The target was a DsrE family protein from Bacillales.

Target sequence: MKKVAIIIHASENEMGRALHGLLYAQELHDAKHDVKLYFDGMGTVWVKLFEDPSHMLNPLYKAVKATGVIAGICQSCASSFGVTEEVVSSGITPLAESEGHLSLEKLIAADYQIMIL

Starting minibinder sequence: YKQNFRNPYPDDDRLFRDFERDFDRDVRQARRDVDRENRRNPDPGEVEAAFEKRVLKVYSRLIVRFMDRWEAEQ

Computed backbone of the complex, before any changes:
Amino acid sequence: MKKVAIIIHASENEMGRALHGLLYAQELHDAKHDVKLYFDGMGTVWVKLFEDPSHMLNPLYKAVKATGVIAGICQSCASSFGVTEEVVSSGITPLAESEGHLSLEKLIAADYQIMIL
Amino acid sequence: YKQNFRNPYPDDDRLFRDFERDFDRDVRQARRDVDRENRRNPDPGEVEAAFEKRVLKVYSRLIVRFMDRWEAEQ
């Protein structure tokens, strides 16, 4: 068993990177690894996009979300990109662990391998 | 089984229309295959769960194909 943190930074125009974040999270979860998926930076917009039922990635996103691997989203970044309401309705935990942002040090200290997409 | 997806690249419909056509075709095939494989299964909930699982596999394969083709054209 490995510990992997996947942090989505992909911009709205980088749908392939967001797709692979979901694909890798599902694959590693199915292989019984300890997987945590996060949204950070510009990638916080993907919570809004994924939660839209008409988005092509919505079915895969829902499957990944149902596994419980989605661990949080940077609160300061979600606010900066205007998706705070979507974060609330999604139920994803907003994280303000380090000056309003999610904490990378917490993941490193817990021996997570970090993958940034 | 019907999904009304939005084309993420609205300036070019070709790859999206291919995805929609392939998805509709492959979902219909999945319906037939699951029904055949479960012809003697008396639990309709199990049959529908098997179908939904098969549809997610169809979807995942086709979305990867769509994105690979889009990226190759950039």
């Amino acid at each position: 068993m490995k510990k992997v943190a996947i942090i989505i930074h992909a911009s709205e125009n980088e749908m392939g990177r967001a797709l692979h974040g979901l694909l890798y999270a599902q694959e590693l979860h199915d292989a019984k690894h300890d997987v945590k998926l996060y949204f950070d930076g510009m990638g916080t917009v993907w919570v809004k996009l994924f939660e839209d039922p008409s988005h092509m990635l919505n079915p895969l996103y829902k499957a990944v979300k149902a596994t419980g691997v989605i661990a949080g989203i940077c609160q300061s970044c979600a606010s900066s990109f205007g998706v705070t309401e979507e974060v609330v309705s999604s139920g994803i935990t907003p994280l303000a662990e380090s000056e309003g942002h999610l904490s990378l040090e917490k993941l490193i200290a817990a021996d997570y391998q970090i993958m940034i997409l | 089984y019907k999904q009304n997806f939005r084309n993420p690249y609205p300036d070019d419909d070709r790859l999206f229309r291919d995805f929609e056509r392939d998805f509709d075709r492959d979902v219909r095939q999945a319906r037939r295959d699951v029904d055949r494989e479960n012809r003697r299964n008396p639990d309709p909930g199990e049959v529908e769960a098997a179908f939904e699982k098969r549809v997610l596999k169809v979807y995942s394969r086709l979305i990867v194909r769509f994105m690979d083709r889009w990226e190759a054209e950039q």

All structures and binding effects described here were predicted, and none was measured.

Mutating leucine 56 to isoleucine and glutamate 71 to aspartate left the binder weaker, by prediction, than its parent, the starting design. Both residues belonged to the binder's third helix, where Leu56 had rested against target Ala63 and Glu71 had grazed target Gly16. The variant could not be placed reliably on the target. Both replacements generally suit a helix less well, which may have contributed, and neither was kept.

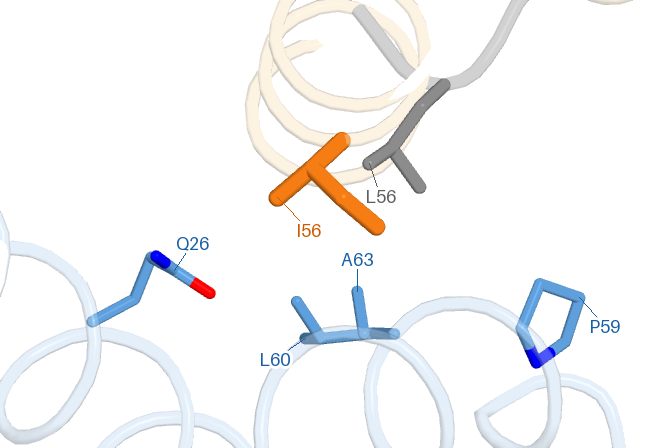
Binder leucine 56 to isoleucine beside target Gln26, Pro59, Leu60 and Ala63, with the old side chain gray, the new one orange and the target's residues blue. The close-ups each come from a single predicted structure, whose polar contacts are dashed; the description keeps to bonds found in a majority of the models.

With arginine 40 mutated to glycine, the binder likely ranked alongside the parent. Neither residue made a lasting contact with the target from this loop position, so the long, charged side chain appeared dispensable. The parent was retained.

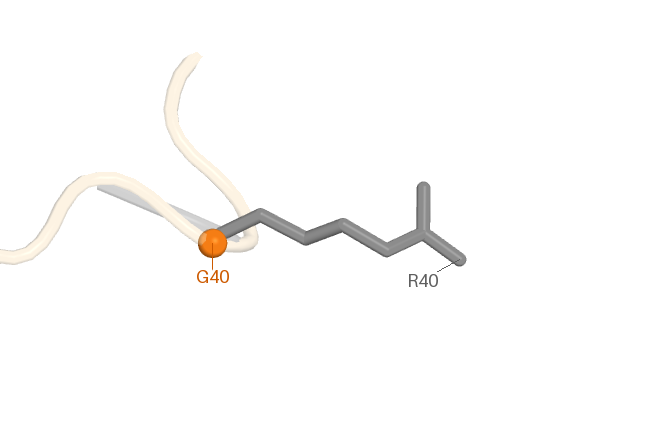
Binder arginine 40 to glycine, with the old binder laid onto the new pose and no target residue near enough to draw.

Introducing arginine 6 to tyrosine and tyrosine 59 to phenylalanine lowered predicted binding. In the parent's first helix, Arg6 had formed a salt bridge with target Asp52 and hydrogen bonds with target Ser54. From the third helix, Tyr59 had hydrogen-bonded to the backbone of target Met56 and Leu57 while lying against Met56, Pro59 and Leu60. The variant, which had no dependable binding mode, lacked both the arginine's charge and the hydroxyl at position 59. Either loss could have mattered, and the pair was discarded.

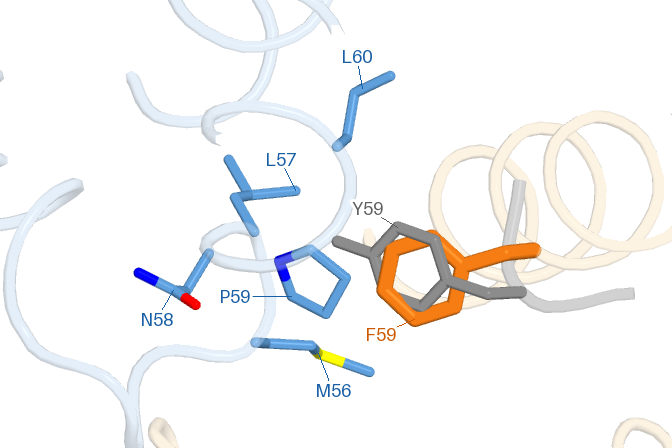
Binder tyrosine 59 to phenylalanine, with target Met56, Leu57, Asn58, Pro59 and Leu60.

The next variant carried phenylalanine 16 to glutamate and phenylalanine 66 to tyrosine, and was expected to bind less readily. The two phenylalanines, on the binder's second and third helices, had both pressed against target Met56. A charge or a hydroxyl may have been unwelcome around this nonpolar side chain, although the variant's position was too uncertain to confirm it. Both phenylalanines stayed.

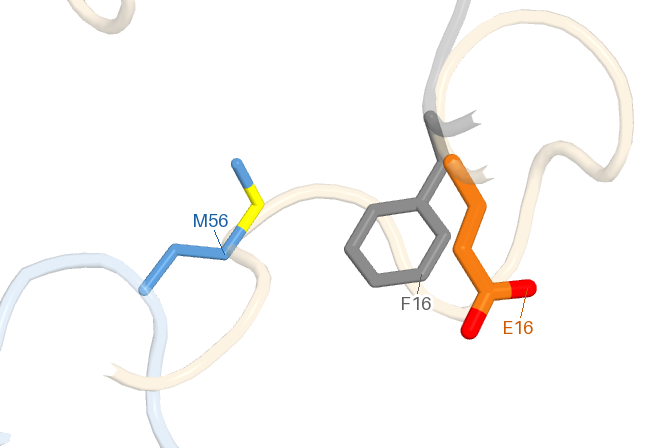
Binder phenylalanine 16 to glutamate near target Met56, with the variant laid onto the earlier design's pose.

Mutating tyrosine 9 to threonine and valine 64 to tryptophan gave a weaker binder in the model, and the parent stood. Binder Tyr9, in a loop, had only brushed target Met15, while Val64, in the third helix, had lightly touched target Leu19 and Leu23. No trustworthy complex emerged. Removing the loop's aromatic ring or crowding the leucines with tryptophan could each have been responsible.

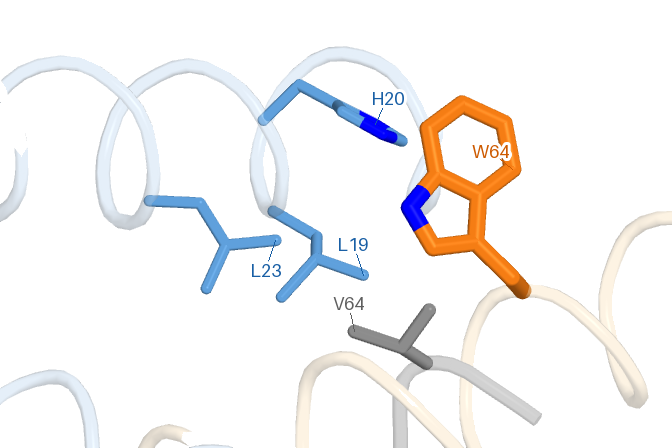
Binder valine 64 to tryptophan, with target Leu19, His20 and Leu23.

With aspartate 33 to glutamate and glycine 45 to alanine, the binder was predicted to rank about level with the parent. These positions, in the second and third helices, had no persistent target contact before or after mutation. Elsewhere, binder Tyr59 stopped leaning on target Met56, at no evident cost. The mutations were not carried forward.

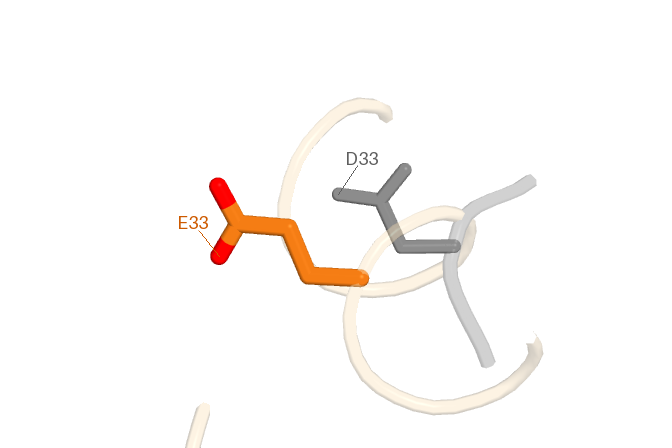
Binder aspartate 33 to glutamate, with no target residue near enough to draw.

Introducing serine 60 to threonine raised predicted binding, and this variant became the parent. From the third helix, the serine had just reached target Leu60, whereas the threonine lightly touched both Leu60 and Leu23. Threonine retains the hydroxyl and adds a methyl group, a small nonpolar extension that plausibly suited the two leucines.

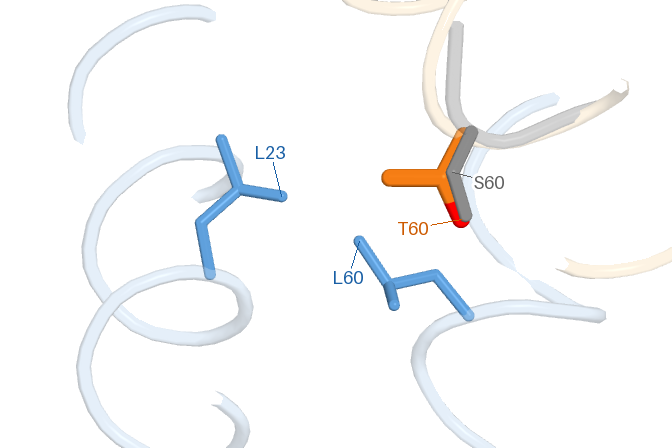
Binder serine 60 to threonine, with target Leu23 and Leu60.

A variant bearing phenylalanine 5 to tyrosine and glutamate 71 to tyrosine was computed to bind far less readily, and was set aside. Phe5, in the binder's first helix, had nestled against target His55, Met56 and Pro59, while Glu71 had made only glancing contact with target Gly16. The variant had no reliable placement. A hydroxyl added to the well-engaged ring may have fitted poorly, but the bulkier residue at position 71 could not be excluded as the cause.

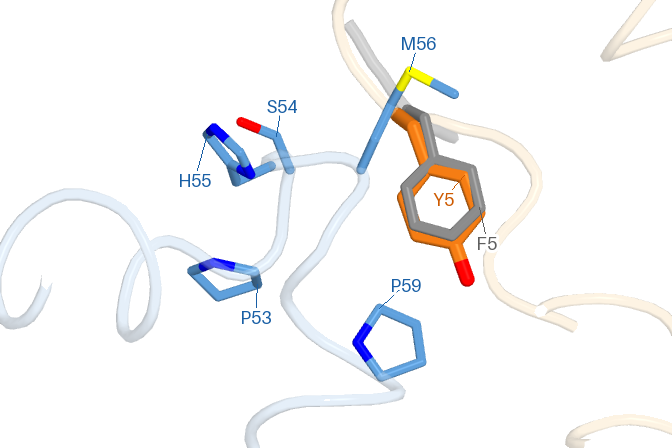
Binder phenylalanine 5 to tyrosine, with target Pro53, Ser54, His55, Met56 and Pro59.

Mutating proline 8 to glutamine and glutamine 29 to glutamate made the binder a much stronger one by prediction. Gln8, in the first helix, lay against target Met15 and Met56 as the proline had, and position 29, in the second helix, remained without steady target contact. The binder as a whole, however, shifted. Its Tyr1 came to rest on target Pro59, and its Asn4 gained hydrogen bonds to the backbone of target Pro53 and His55. In exchange, binder Phe5 left target His55 and Pro59, and binder Arg6 lost its salt bridge with target Asp52.

Proline restricts the backbone and cannot donate a helical hydrogen bond, so replacing it may have let the first helix settle differently. Neither mutation was tested alone, however, and both passed into the new parent.

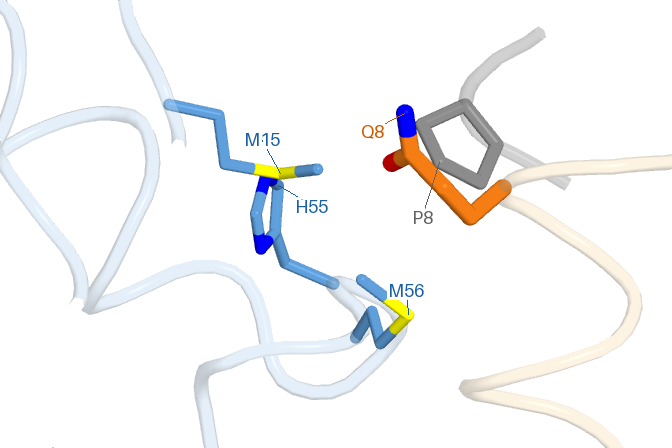
Binder proline 8 to glutamine, with target Met15, His55 and Met56.

With glutamine 8 to glutamate and isoleucine 63 to alanine, the binder likely ranked far below this parent. Gln8 had touched target Met15 and Met56, and Ile63, in the third helix, had also borne on Met56. The variant could not be positioned with confidence and was dropped. A negative charge beside the methionines and the loss of nonpolar bulk against Met56 were both plausible penalties.

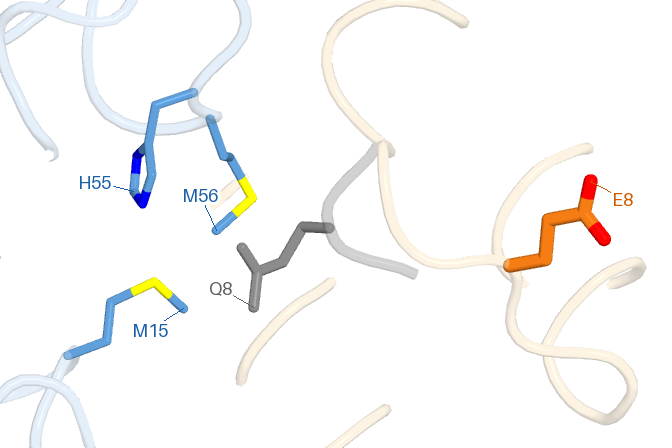
Binder glutamine 8 to glutamate near target Met15, His55 and Met56, with the variant laid onto the earlier design's pose.

Introducing glutamine 8 to tryptophan and methionine 67 to tyrosine sharply lowered predicted binding. Trp8 kept the contacts with target Met15 and Met56 and also reached His55. In the third helix, Met67 had spanned target Met15, Leu19 and Met56; Tyr67 retained Met15 and gained contact and a backbone hydrogen bond with Gly16, but lost Leu19 and Met56. Binder Phe5 also parted from target Met56. The new contacts apparently did not compensate for the reduced nonpolar cover on Met56 and Leu19, and neither mutation was adopted.

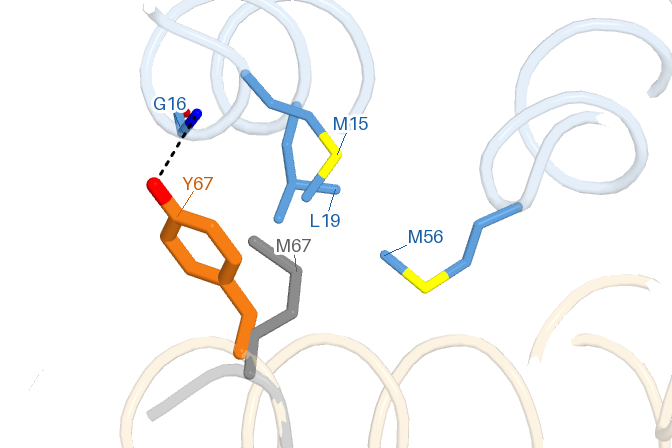
Binder methionine 67 to tyrosine, with target Met15, Gly16, Leu19 and Met56.

The variant carrying only leucine 56 to glutamine was expected to bind less readily. The parent's leucine now lay against target Pro59, whereas the glutamine met target Ala63 instead, and binder Lys57 gained a salt bridge with target Asp30. Leucine's nonpolar fit against the proline ring seemed to be worth more than these replacements, and it was kept. The earlier isoleucine variant hinted that shape mattered too, although it had carried a second mutation.

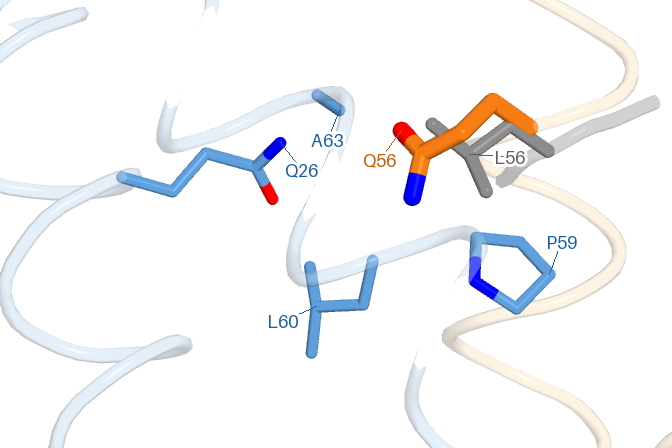
Binder leucine 56 to glutamine, with target Gln26, Pro59, Leu60 and Ala63.

Mutating threonine 60 to histidine left a far weaker binder in the prediction. Threonine had lightly touched target Leu23 and Leu60, and with histidine no credible binding mode was found. Taken with the earlier serine, this suggested a site with room for an extra methyl group but not for a bulky polar ring. Threonine remained.

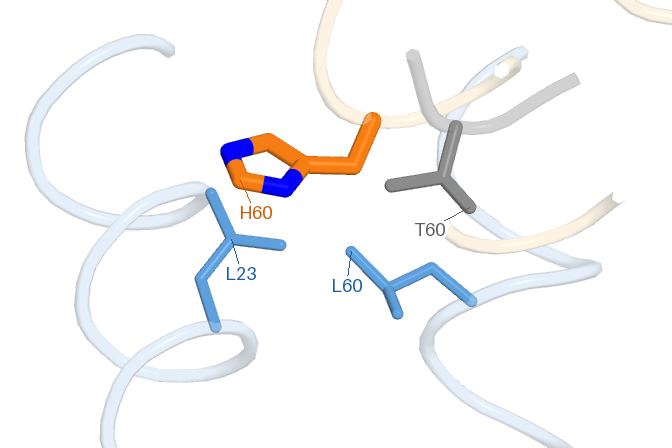
Binder threonine 60 to histidine, with target Leu23 and Leu60.

With tyrosine 9 mutated to glutamate, the binder was predicted to rank well beneath the parent. Tyr9 had by now settled against target Met56 from its loop, but the glutamate scarcely reached that residue, and neighbouring binder Gln8 lost contact with target Met15. The aromatic ring probably covered the methionine and supported the adjacent helix in a way that a charged side chain could not. The tyrosine was preserved.

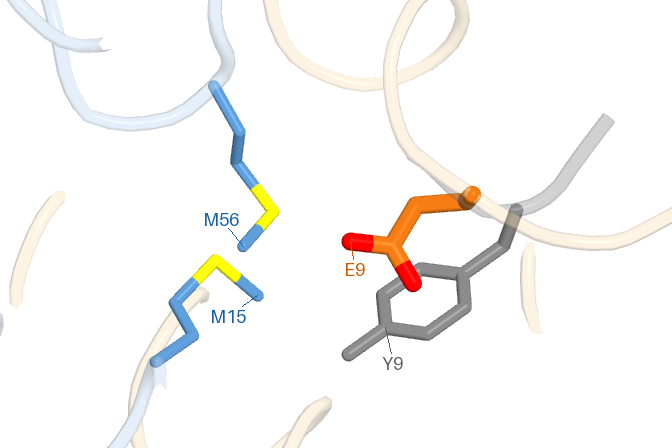
Binder tyrosine 9 to glutamate, with target Met15 and Met56.

Introducing tyrosine 9 to methionine and methionine 67 to proline greatly reduced predicted binding. In the parent, both residues had met target Met56, and Met67 had also covered target Met15 and Leu19. The variant's placement was unresolved. Proline probably disturbed the third helix as well as removing a long nonpolar side chain, so the result said little about methionine at position 9. Neither mutation was retained.

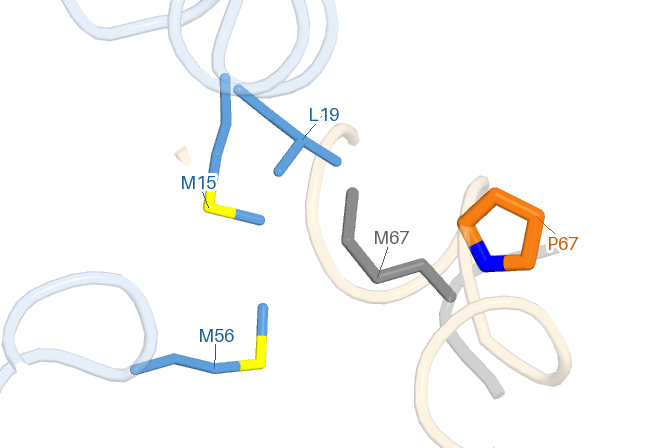
Binder methionine 67 to proline near target Met15, Leu19 and Met56, with the variant laid onto the earlier design's pose.

A variant with tyrosine 59 to tryptophan was computed to bind much less readily. Binder Tyr59 had hydrogen-bonded to the backbone of target Met56 while resting on target Pro59, and the tryptophan variant yielded no dependable complex. Tryptophan is larger and lacks the hydroxyl, which the earlier phenylalanine variant had also lacked. Both results were consistent with a need for tyrosine's particular hydrogen-bonding geometry, and the parent was unchanged.

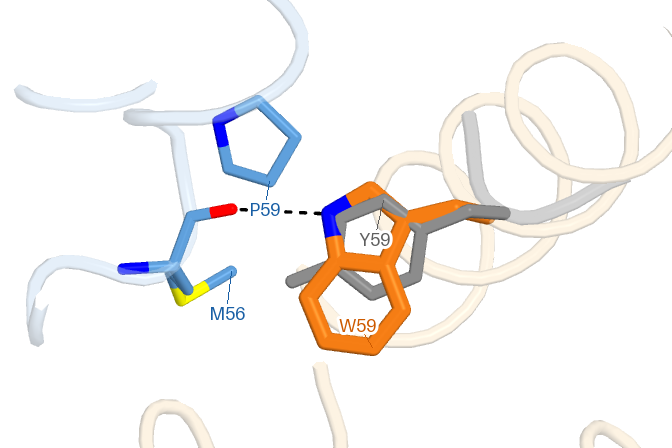
Binder tyrosine 59 to tryptophan, with target Met56 and Pro59.

The best design overall therefore combined serine 60 to threonine, proline 8 to glutamine and glutamine 29 to glutamate. It was predicted to bind far better than the starting design, and its interface was modelled with confidence.

Final sequence: YKQNFRNQYPDDDRLFRDFERDFDRDVREARRDVDRENRRNPDPGEVEAAFEKRVLKVYTRLIVRFMDRWEAEQ

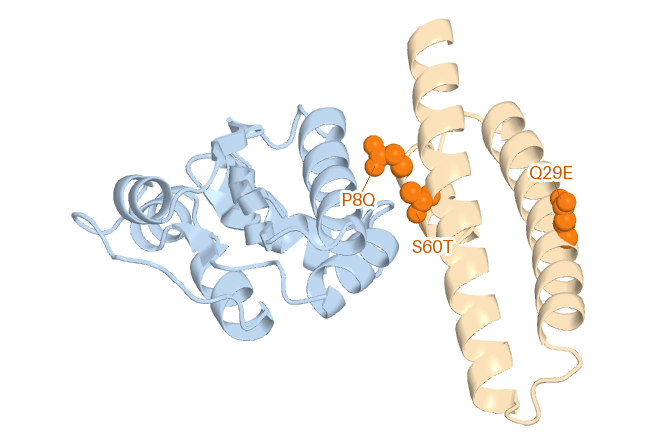
The whole final complex, with the target pale blue, the binder pale orange and the side chains that differ from the start as orange spheres.

The predictions favored a binder that surrounded target Met56 with uncharged, mostly nonpolar side chains. Binder Phe5, Gln8, Tyr9, Ile63 and Met67 filled this role, with Gln8 extending to target Met15 and the flexible Met67 to both Met15 and Leu19. Target Pro59 was covered by binder Tyr1, Asn4, Leu56 and Tyr59. The hydrogen bonds went to the backbone of the target's loop: from Asn4 to Pro53 and His55, from Asn7 to Ser54, and from Tyr59 to Met56.

Single mutations gave the clearest preferences, namely an aromatic ring over a charge at binder position 9, leucine over glutamine at 56, tyrosine over tryptophan at 59, and the small threonine over serine or histidine at 60. Paired mutations argued more tentatively for glutamine at 8, and against acidic residues near the target's methionines, a smaller side chain at 63, and tyrosine or proline at 67. The substitutions at positions 33, 40 and 45, away from the interface, made little difference. In these models, close nonpolar fit and backbone hydrogen bonds appeared to count for more than salt bridges or added bulk.